Side-chain swaps in a nanobody against a Paenibacillus tail fiber assembly protein

The surface covered by this nanobody lay in the N-terminal half of a Paenibacillus tail fiber assembly protein. It consisted of short strands, the loops joining them and neighboring helices, with polar groups scattered among aliphatic and aromatic side chains. All structures and binding effects described here were computed, not measured.

Target sequence: MSKIGPKVYYRKTTGEVIYITSQVESPWAVETTKEQDMGFYPQLKGFDPEQVDVLKLEFDKYTEDFTRAKSYWVNPDTGKLEFAYVDTGESKPDYQAPLTEQVSDLKARQDSTEAALLALMDVTKA

Starting nanobody: QVQLQESGGGLVQPGGSLRLSCAASGSVSGIEYMGWYRQAPGKQREPVAISNFLGTTHYAEPVKGRFTISRDNAQNKVYLQMNSLKPEDTAVYYCWLTYGGLPGRSWGQGTQVTVSS

Predicted complex (target, then binder):
């Protein structure tokens, strides 16, 4: 069973997302190229390929982020996908890193803190 | 949001034929893959046939030569012509598609196909 994640096509200079391809799980799923996608999808036709970039995502990794977000873009300064989860009523969305990654980072820091505490407890016993 | 409705299931004798239909409604632009899965009692759901956006079709080995998938993009329908049906084809058949965006998938409610003498 092959799993193909979505591809985010965006304008290089602004980070505006133009189109997100579907993700698919199938024994017959085949990865497509930028050229194939830009020739097939009406939303991508007419763009100069040099003005468009693509960000490949892992299958199912950001599904919750896309479901909860009000908007999203690819930050042109970092090249990373970012989400705005709340509508502030302001003209600029409050973009941030995916919550999925933020939770993972917090768990990693929690694990490191626990390991450091256990190591400190061993030293104080000696 | 895309809704799917299957039809055409039923009871048929071995060697018989059925034609399943699936109609997609809602925001149907950007449909990429369309296809059929099936699930027999006590078994995991398995792929049967797929039609991709490049016009390529694929079939699971047990149904090759007997089943034919087709799609009508103008009406947003997909069909499964099932010929030479066997008792092992007995299952609930689900229509399935993908579309742009996320989560980007929809499933039908299923239609029962029963092949029995």
């Amino acid at each position: 069973m092959s799993k193909i994640g979505p591809k985010v096509y965006y304008r290089k200079t602004t980070g505006e997302v133009i189109y997100i391809t579907s993700q698919v799980e199938s024994p017959w799923a085949v990865e497509t190229t930028k050229e194939q996608d830009m020739g097939f999808y009406p939303q991508l036709k007419g763009f100069d390929p040099e003005q468009v970039d693509v960000l490949k995502l892992e299958f199912d990794k950001y599904t919750e982020d896309f479901t909860r977000a009000k908007s999203y873009w690819v930050n042109p300064d970092t090249g990373k996908l970012e989400f705005a989860y709340v509508d502030t009523g302001e003209s600029k969305p409050d973009y941030q890193a995916p919550l999925t990654e933020q939770v993972s980072d917090l768990k990693a820091r929690q694990d490191s803190t626990e390991a450091a505490l256990l190591a400190l407890m061993d030293v104080t016993k000696a | 949001q895309v809704q799917l409705q299957e039809s055409g299931g039923g009871l048929v004798q071995p060697g018989g034929s059925l034609r399943l239909s699936c109609a997609a409604s809602g925001s149907v632009s950007g449909i990429e893959y369309m296809g059929w899965y099936r699930q027999a009692p006590g078994k995991q759901r398995e792929p049967v046939a797929i039609s991709n956006f490049l016009g390529t079709t694929h079939y699971a080995e047990p149904v090759k030569g007997r089943f034919t998938i087709s799609r009508d993009n103008a009406q947003n329908k997909v069909y499964l012509q099932m010929n030479s049906l066997k008792p092992e084809d007995t299952a609930v058949y689900y229509c399935w598609l993908t579309y742009g965006g996320l989560p980007g998938r929809s499933w039908g409610q299923g239609t029962q196909v029963t092949v029995s003498s």

Numbering is sequential along each chain and follows no antibody scheme. Every swap was made in the binder, on the best design so far, which I call the template.

Design 1. Y99→R changed a CDR3 tyrosine that only grazed target S22. The swap seemed to leave predicted affinity intact, and the template stayed. Arginine grazed S22 too, while binder F53 picked up a contact with target Y41. Position 99 probably had too little contact for the difference between a ring and a positive charge to matter.

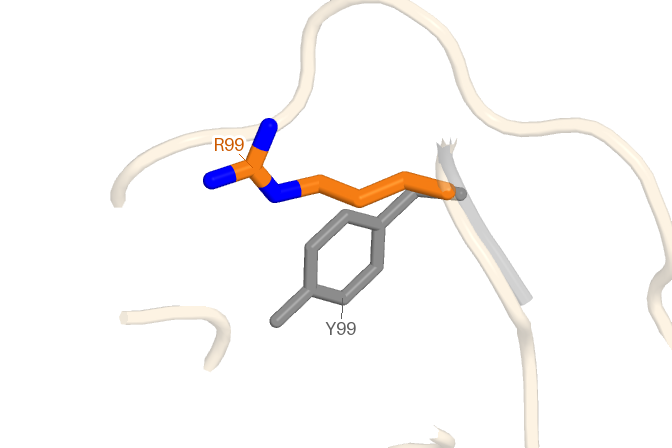
Y99→R, with the old side chain gray and the new one orange; target residues, blue in the close-ups, are too distant to appear here. These views use one predicted model apiece and draw its polar contacts as dashes; only those that persist from model to model count as bonds in the text.

Design 2. T98→S + G101→E altered CDR3, where T98 hydrogen-bonded to target S22 and lay against V24, and G101 made a backbone-to-backbone hydrogen bond with target I20. Introduced into the binder, the pair lowered predicted affinity and was dropped. No reliable bound model emerged. Serine lacks threonine's methyl group, and glutamate may have put a charge beside nonpolar surface, but the two effects could not be separated.

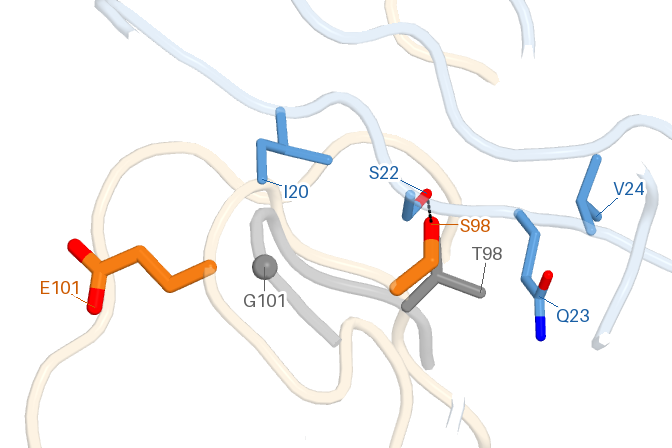
T98→S + G101→E, with target I20, S22, Q23 and V24.

Design 3. T56→I + T98→V combined a CDR2 position that had no stable target contact with the threonine touching target S22 and V24. The computed verdict was an equivalent binder, so the template stood. I56 found no steady partner either, while V98 kept the V24 contact without the S22 hydrogen bond. Valine has nearly threonine's shape, which suggested that branched packing mattered more here than the hydroxyl.

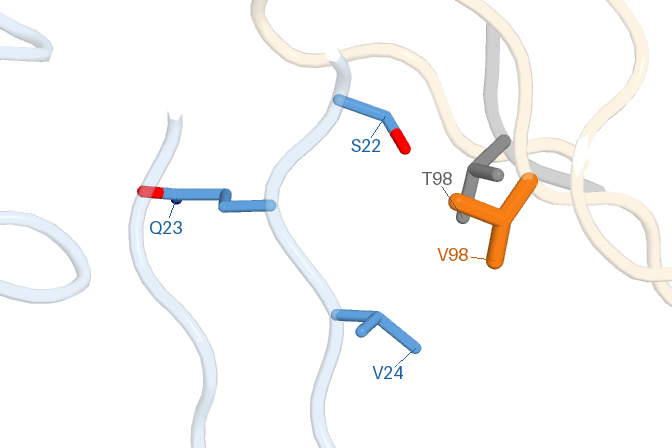
T98→V, with target S22, Q23 and V24.

Design 4. G100→F + L102→V involved a CDR3 glycine that brushed target Y19, I20 and S22, and a leucine resting on target Q23 and F66. With these swaps, the binder was predicted to hold the target far less tightly, and neither was kept. Its position on the target became uncertain. A phenyl ring may have crowded the loop, or the shorter valine may have fallen short of F66.

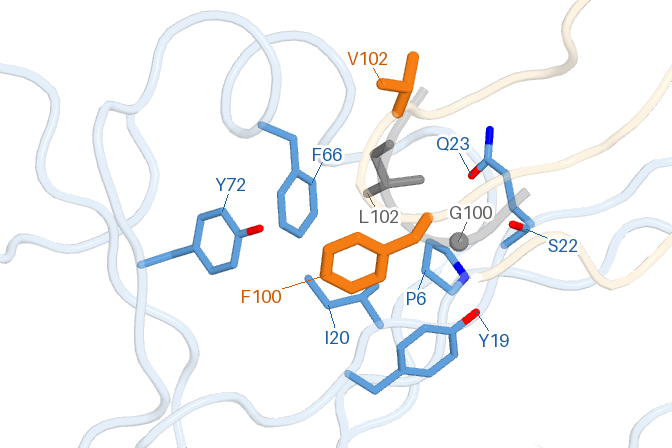
G100→F + L102→V, with target residues including Y19, I20, S22, Q23 and F66.

Design 5. E32→V + T98→P replaced both of the binder's hydrogen-bonding partners for target S22. E32, in CDR1, bonded to that serine's side chain and backbone and also lay against target Y41. The modelled interaction lost strength against the template, and the pair was discarded. There was no dependable docking to inspect. Valine cannot reproduce a carboxylate's hydrogen bonds, and proline restricts the backbone and removes its NH, so either could have been responsible.

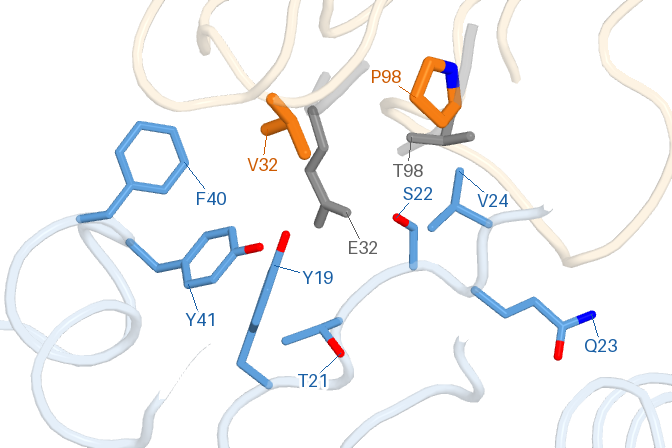
E32→V + T98→P laid onto the earlier design's pose, with target residues including S22, V24 and Y41.

Design 6. E32→I changed only the glutamate that engaged target S22 and Y41. This swap seemed to diminish predicted affinity and was set aside. Although the complex could not be modelled with confidence, the loss belonged to position 32 alone. The likely reason was that a hydrocarbon side chain left the polar groups of S22 without their partner.

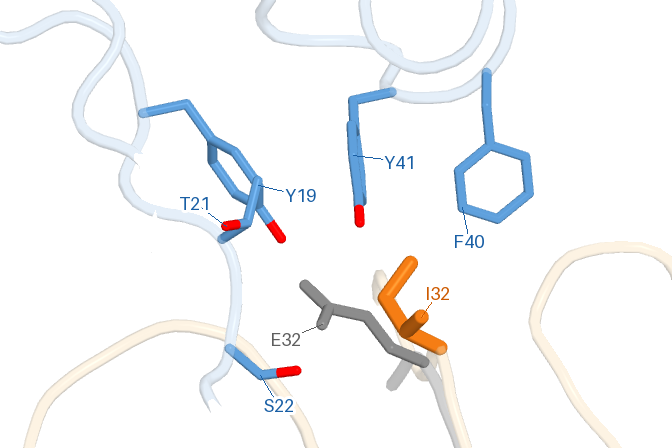
E32→I laid onto the earlier design's pose, with target Y19, T21, S22, F40 and Y41.

Design 7. P103→D replaced a CDR3 proline in marginal contact with target Q23. Once introduced, it gave a computed affinity much like the template's, and was not adopted. Aspartate made no lasting target contact. This position apparently sat far enough out to tolerate both a charge and a freer backbone.

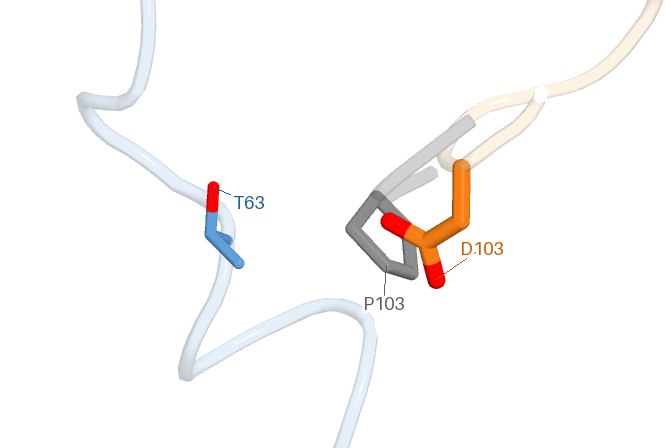
P103→D, with target T63.

Design 8. E32→R reversed the charge on the CDR1 residue bonded to target S22 and leaning on Y41. The predicted verdict was an impaired binder, so glutamate stayed. Again no trustworthy binding geometry came out. Arginine is polar, but it donates hydrogen bonds where glutamate accepts them. Together with the isoleucine result, this suggested that the site wanted an acceptor of about glutamate's reach.

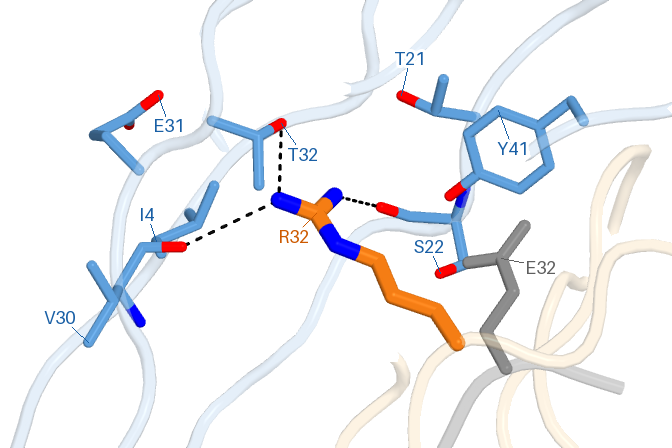
E32→R, with target residues including T21, S22, E31 and Y41.

Design 9. Y33→A + I50→L changed a CDR1 tyrosine lying on target V24 and a CDR2 isoleucine lying on target W28. With this pair, the binder was expected to bind less tightly, and the template remained. The model gave no clear placement. Alanine may have been too small to cover V24, while leucine's different branching may have fitted W28 poorly.

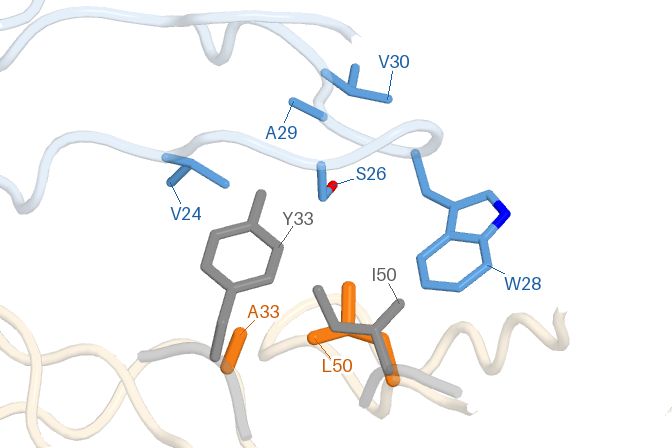
Y33→A + I50→L, with target V24, S26, W28, A29 and V30.

Design 10. Y33→D + G101→V altered the tyrosine on target V24 and the glycine whose backbone bonded to target I20. The predicted interaction was weaker than the template's, and both swaps were left behind. No convincing complex formed in the calculation. Placing aspartate against a valine would plausibly be costly, though a β-branched residue at 101 might also have strained the loop.

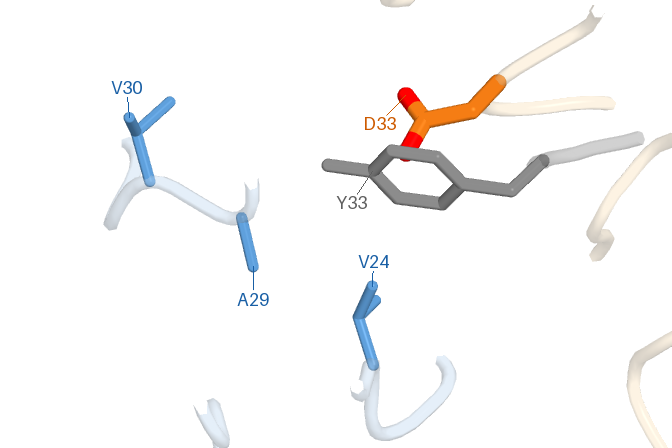
Y33→D, with target V24, A29 and V30.

Design 11. F53→Y + Y59→V changed CDR2, where F53 rested on target T32 and F40, and Y59 barely reached target W28. The pair seemed to enhance predicted affinity and became the new template. Y53 kept those contacts, also touched target Y41, and hydrogen-bonded to both the side chain and backbone of target D37. V59 remained peripheral to W28. A hydroxyl reaching a helix aspartate while the ring stayed in place was an appealing explanation, although neither swap was tried alone.

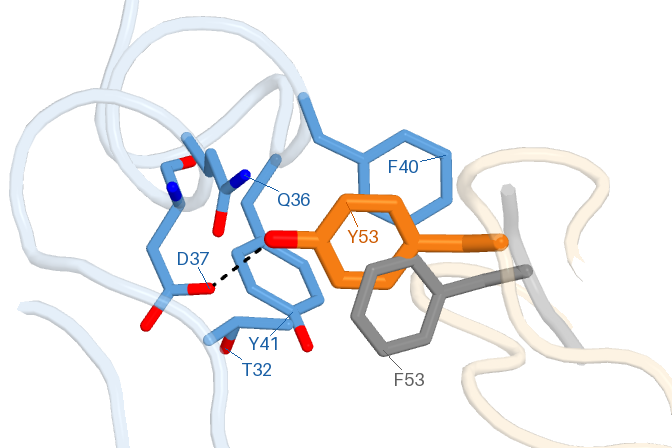
F53→Y, with target T32, Q36, D37, F40 and Y41.

Design 12. Y53→Q + H58→Y replaced the new tyrosine, with its ring contacts and bonds to target D37, and a CDR2 histidine lying on target W28. Introduced together, they conserved predicted affinity, leaving the template unchanged. Q53 touched only target F40, while Y58 took over the W28 contact. The contacts did not readily explain the tie. Either the larger ring at 58 compensated, or the D37 bonds were worth less than they looked.

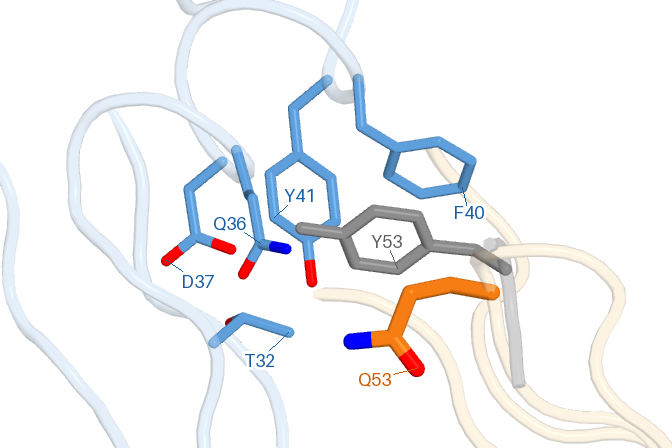
Y53→Q, with target T32, Q36, D37, F40 and Y41.

Design 13. In Y33→L + T98→P, the outgoing tyrosine touched target V24 and A29 in this template and hydrogen-bonded to the backbone of target V30. The threonine still engaged target S22 and V24. The computed verdict was a severely impaired binder, and the pair was rejected. It could not be placed reliably on the target. Proline at 98 had also featured in design 5, making backbone distortion a reasonable suspect, but leucine could not be cleared.

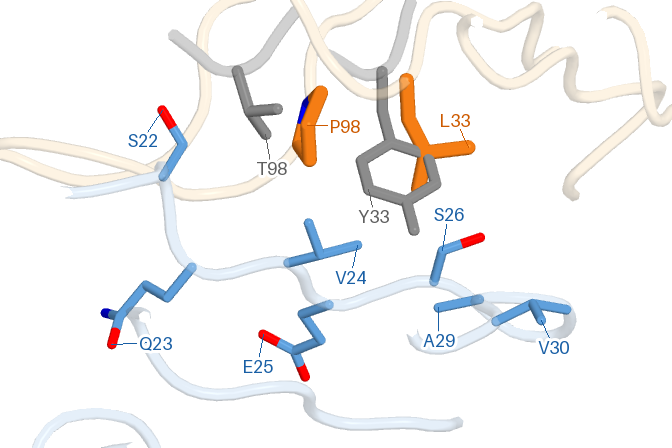
Y33→L + T98→P, with target residues including S22, V24, A29 and V30.

Design 14. Y99→A + G101→W changed the CDR3 tyrosine skimming target S22 and the glycine bonded through its backbone to target I20. With these swaps, the binder was predicted to grip the target more tightly, and this became the template. A99 still only skimmed S22, whereas W101 spread over target P6, I20, Q23 and F66. Elsewhere, binder I50 reached target A29, binder L54 reached target T32, and the binder's G100 backbone bonded to S22. Binder Y33 lost A29, L102 lost F66, and the hydrogen bonds from T98 and position 101 dropped out of this model. The broad indole probably covered a largely nonpolar patch in a way that glutamate or valine could not, though alanine may have contributed.

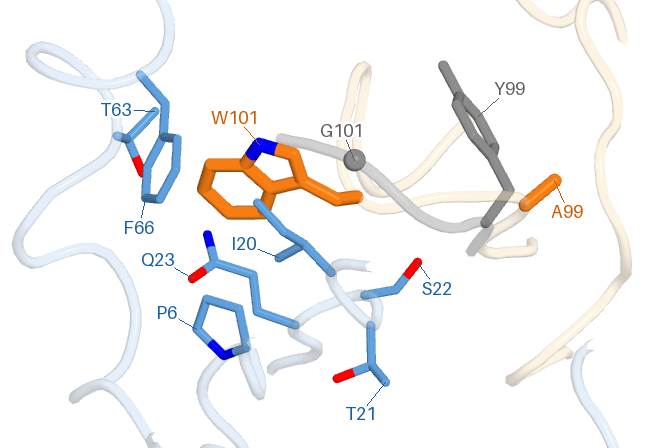
Y99→A + G101→W, with target residues including P6, I20, Q23 and F66.

Design 15. W96→S + R105→G removed a CDR3 tryptophan lying on target V24 and S26, and a CDR3 arginine hydrogen-bonded to the backbone of target E25. The modelled interaction lost a great deal of strength against the template, so both original residues stayed. No credible bound arrangement remained. Stripping two large side chains from the same target strand probably cost both packing and polar contact, and may have loosened CDR3 itself.

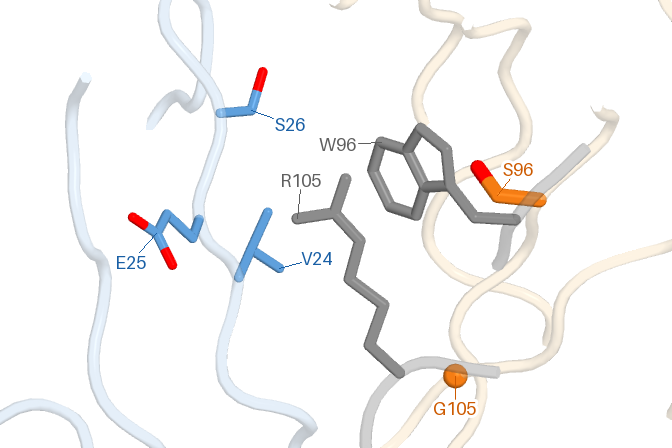
W96→S + R105→G, with target V24, E25 and S26.

Design 16. Y33→I replaced the CDR1 tyrosine, which by then touched target I4 and V24 and bonded to the backbone of target V30. It seemed to enhance predicted affinity and was carried forward. I33 retained only V24, and binder I50 lost target A29, so the contacts alone did not account for the gain. A compact, branched hydrophobe may simply have fitted V24 better. Alanine, aspartate and leucine had each been paired with another swap, so they offered no clean comparison.

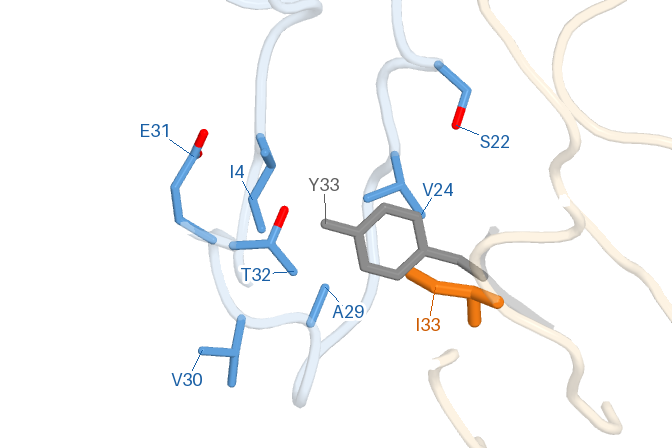
Y33→I, with target residues including I4, V24, A29 and V30.

The best design overall was design 16, carrying Y33→I + F53→Y + Y59→V + Y99→A + G101→W. It was predicted to bind far better than the starting nanobody, with moderate confidence in the modelled interface.

Final nanobody: QVQLQESGGGLVQPGGSLRLSCAASGSVSGIEIMGWYRQAPGKQREPVAISNYLGTTHVAEPVKGRFTISRDNAQNKVYLQMNSLKPEDTAVYYCWLTAGWLPGRSWGQGTQVTVSS

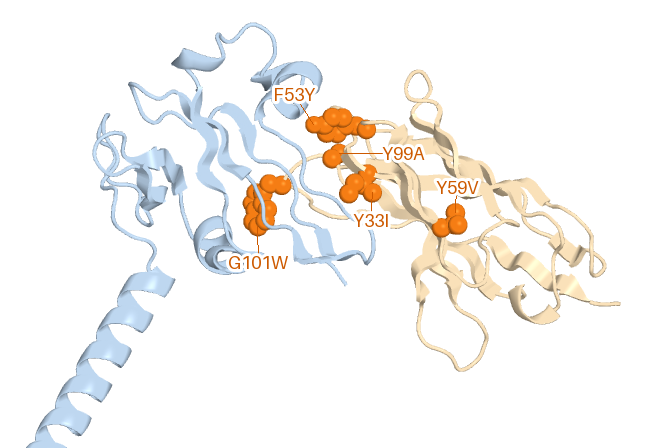
The whole final complex, with the target pale blue, the binder pale orange and side chains that differ from the start as orange spheres.

For this target, the predictions favored polar recognition of S22 flanked by nonpolar packing. The clearest requirement was glutamate at binder position 32, which in the final model hydrogen-bonded to target S22 and Y41. Target V24 was best covered by binder I33, W96 and a small β-branched residue at 98, either valine or threonine, whose S22 bond reappeared in the final model. Binder R105 held the backbone of target E25, while target W28 was met by binder P47, I50, A60 and a ring at 58.

On the flanks, the models favored tryptophan at binder 101, covering target P6, I20, Q23, T63 and F66 with the I20 backbone bond restored. They also favored tyrosine at binder 53 against target Q36, D37 and F40, although glutamine was tolerated alongside Y58. Binder positions 56, 59, 99 and 103 looked permissive. The predictions argued most directly against a hydrophobic or positive residue at 32. On evidence from paired swaps only, they also discouraged proline at 98, a tiny or acidic residue at 33, glutamate or valine at 101, bulk at 100 combined with a shorter 102, and trimming W96 and R105 together.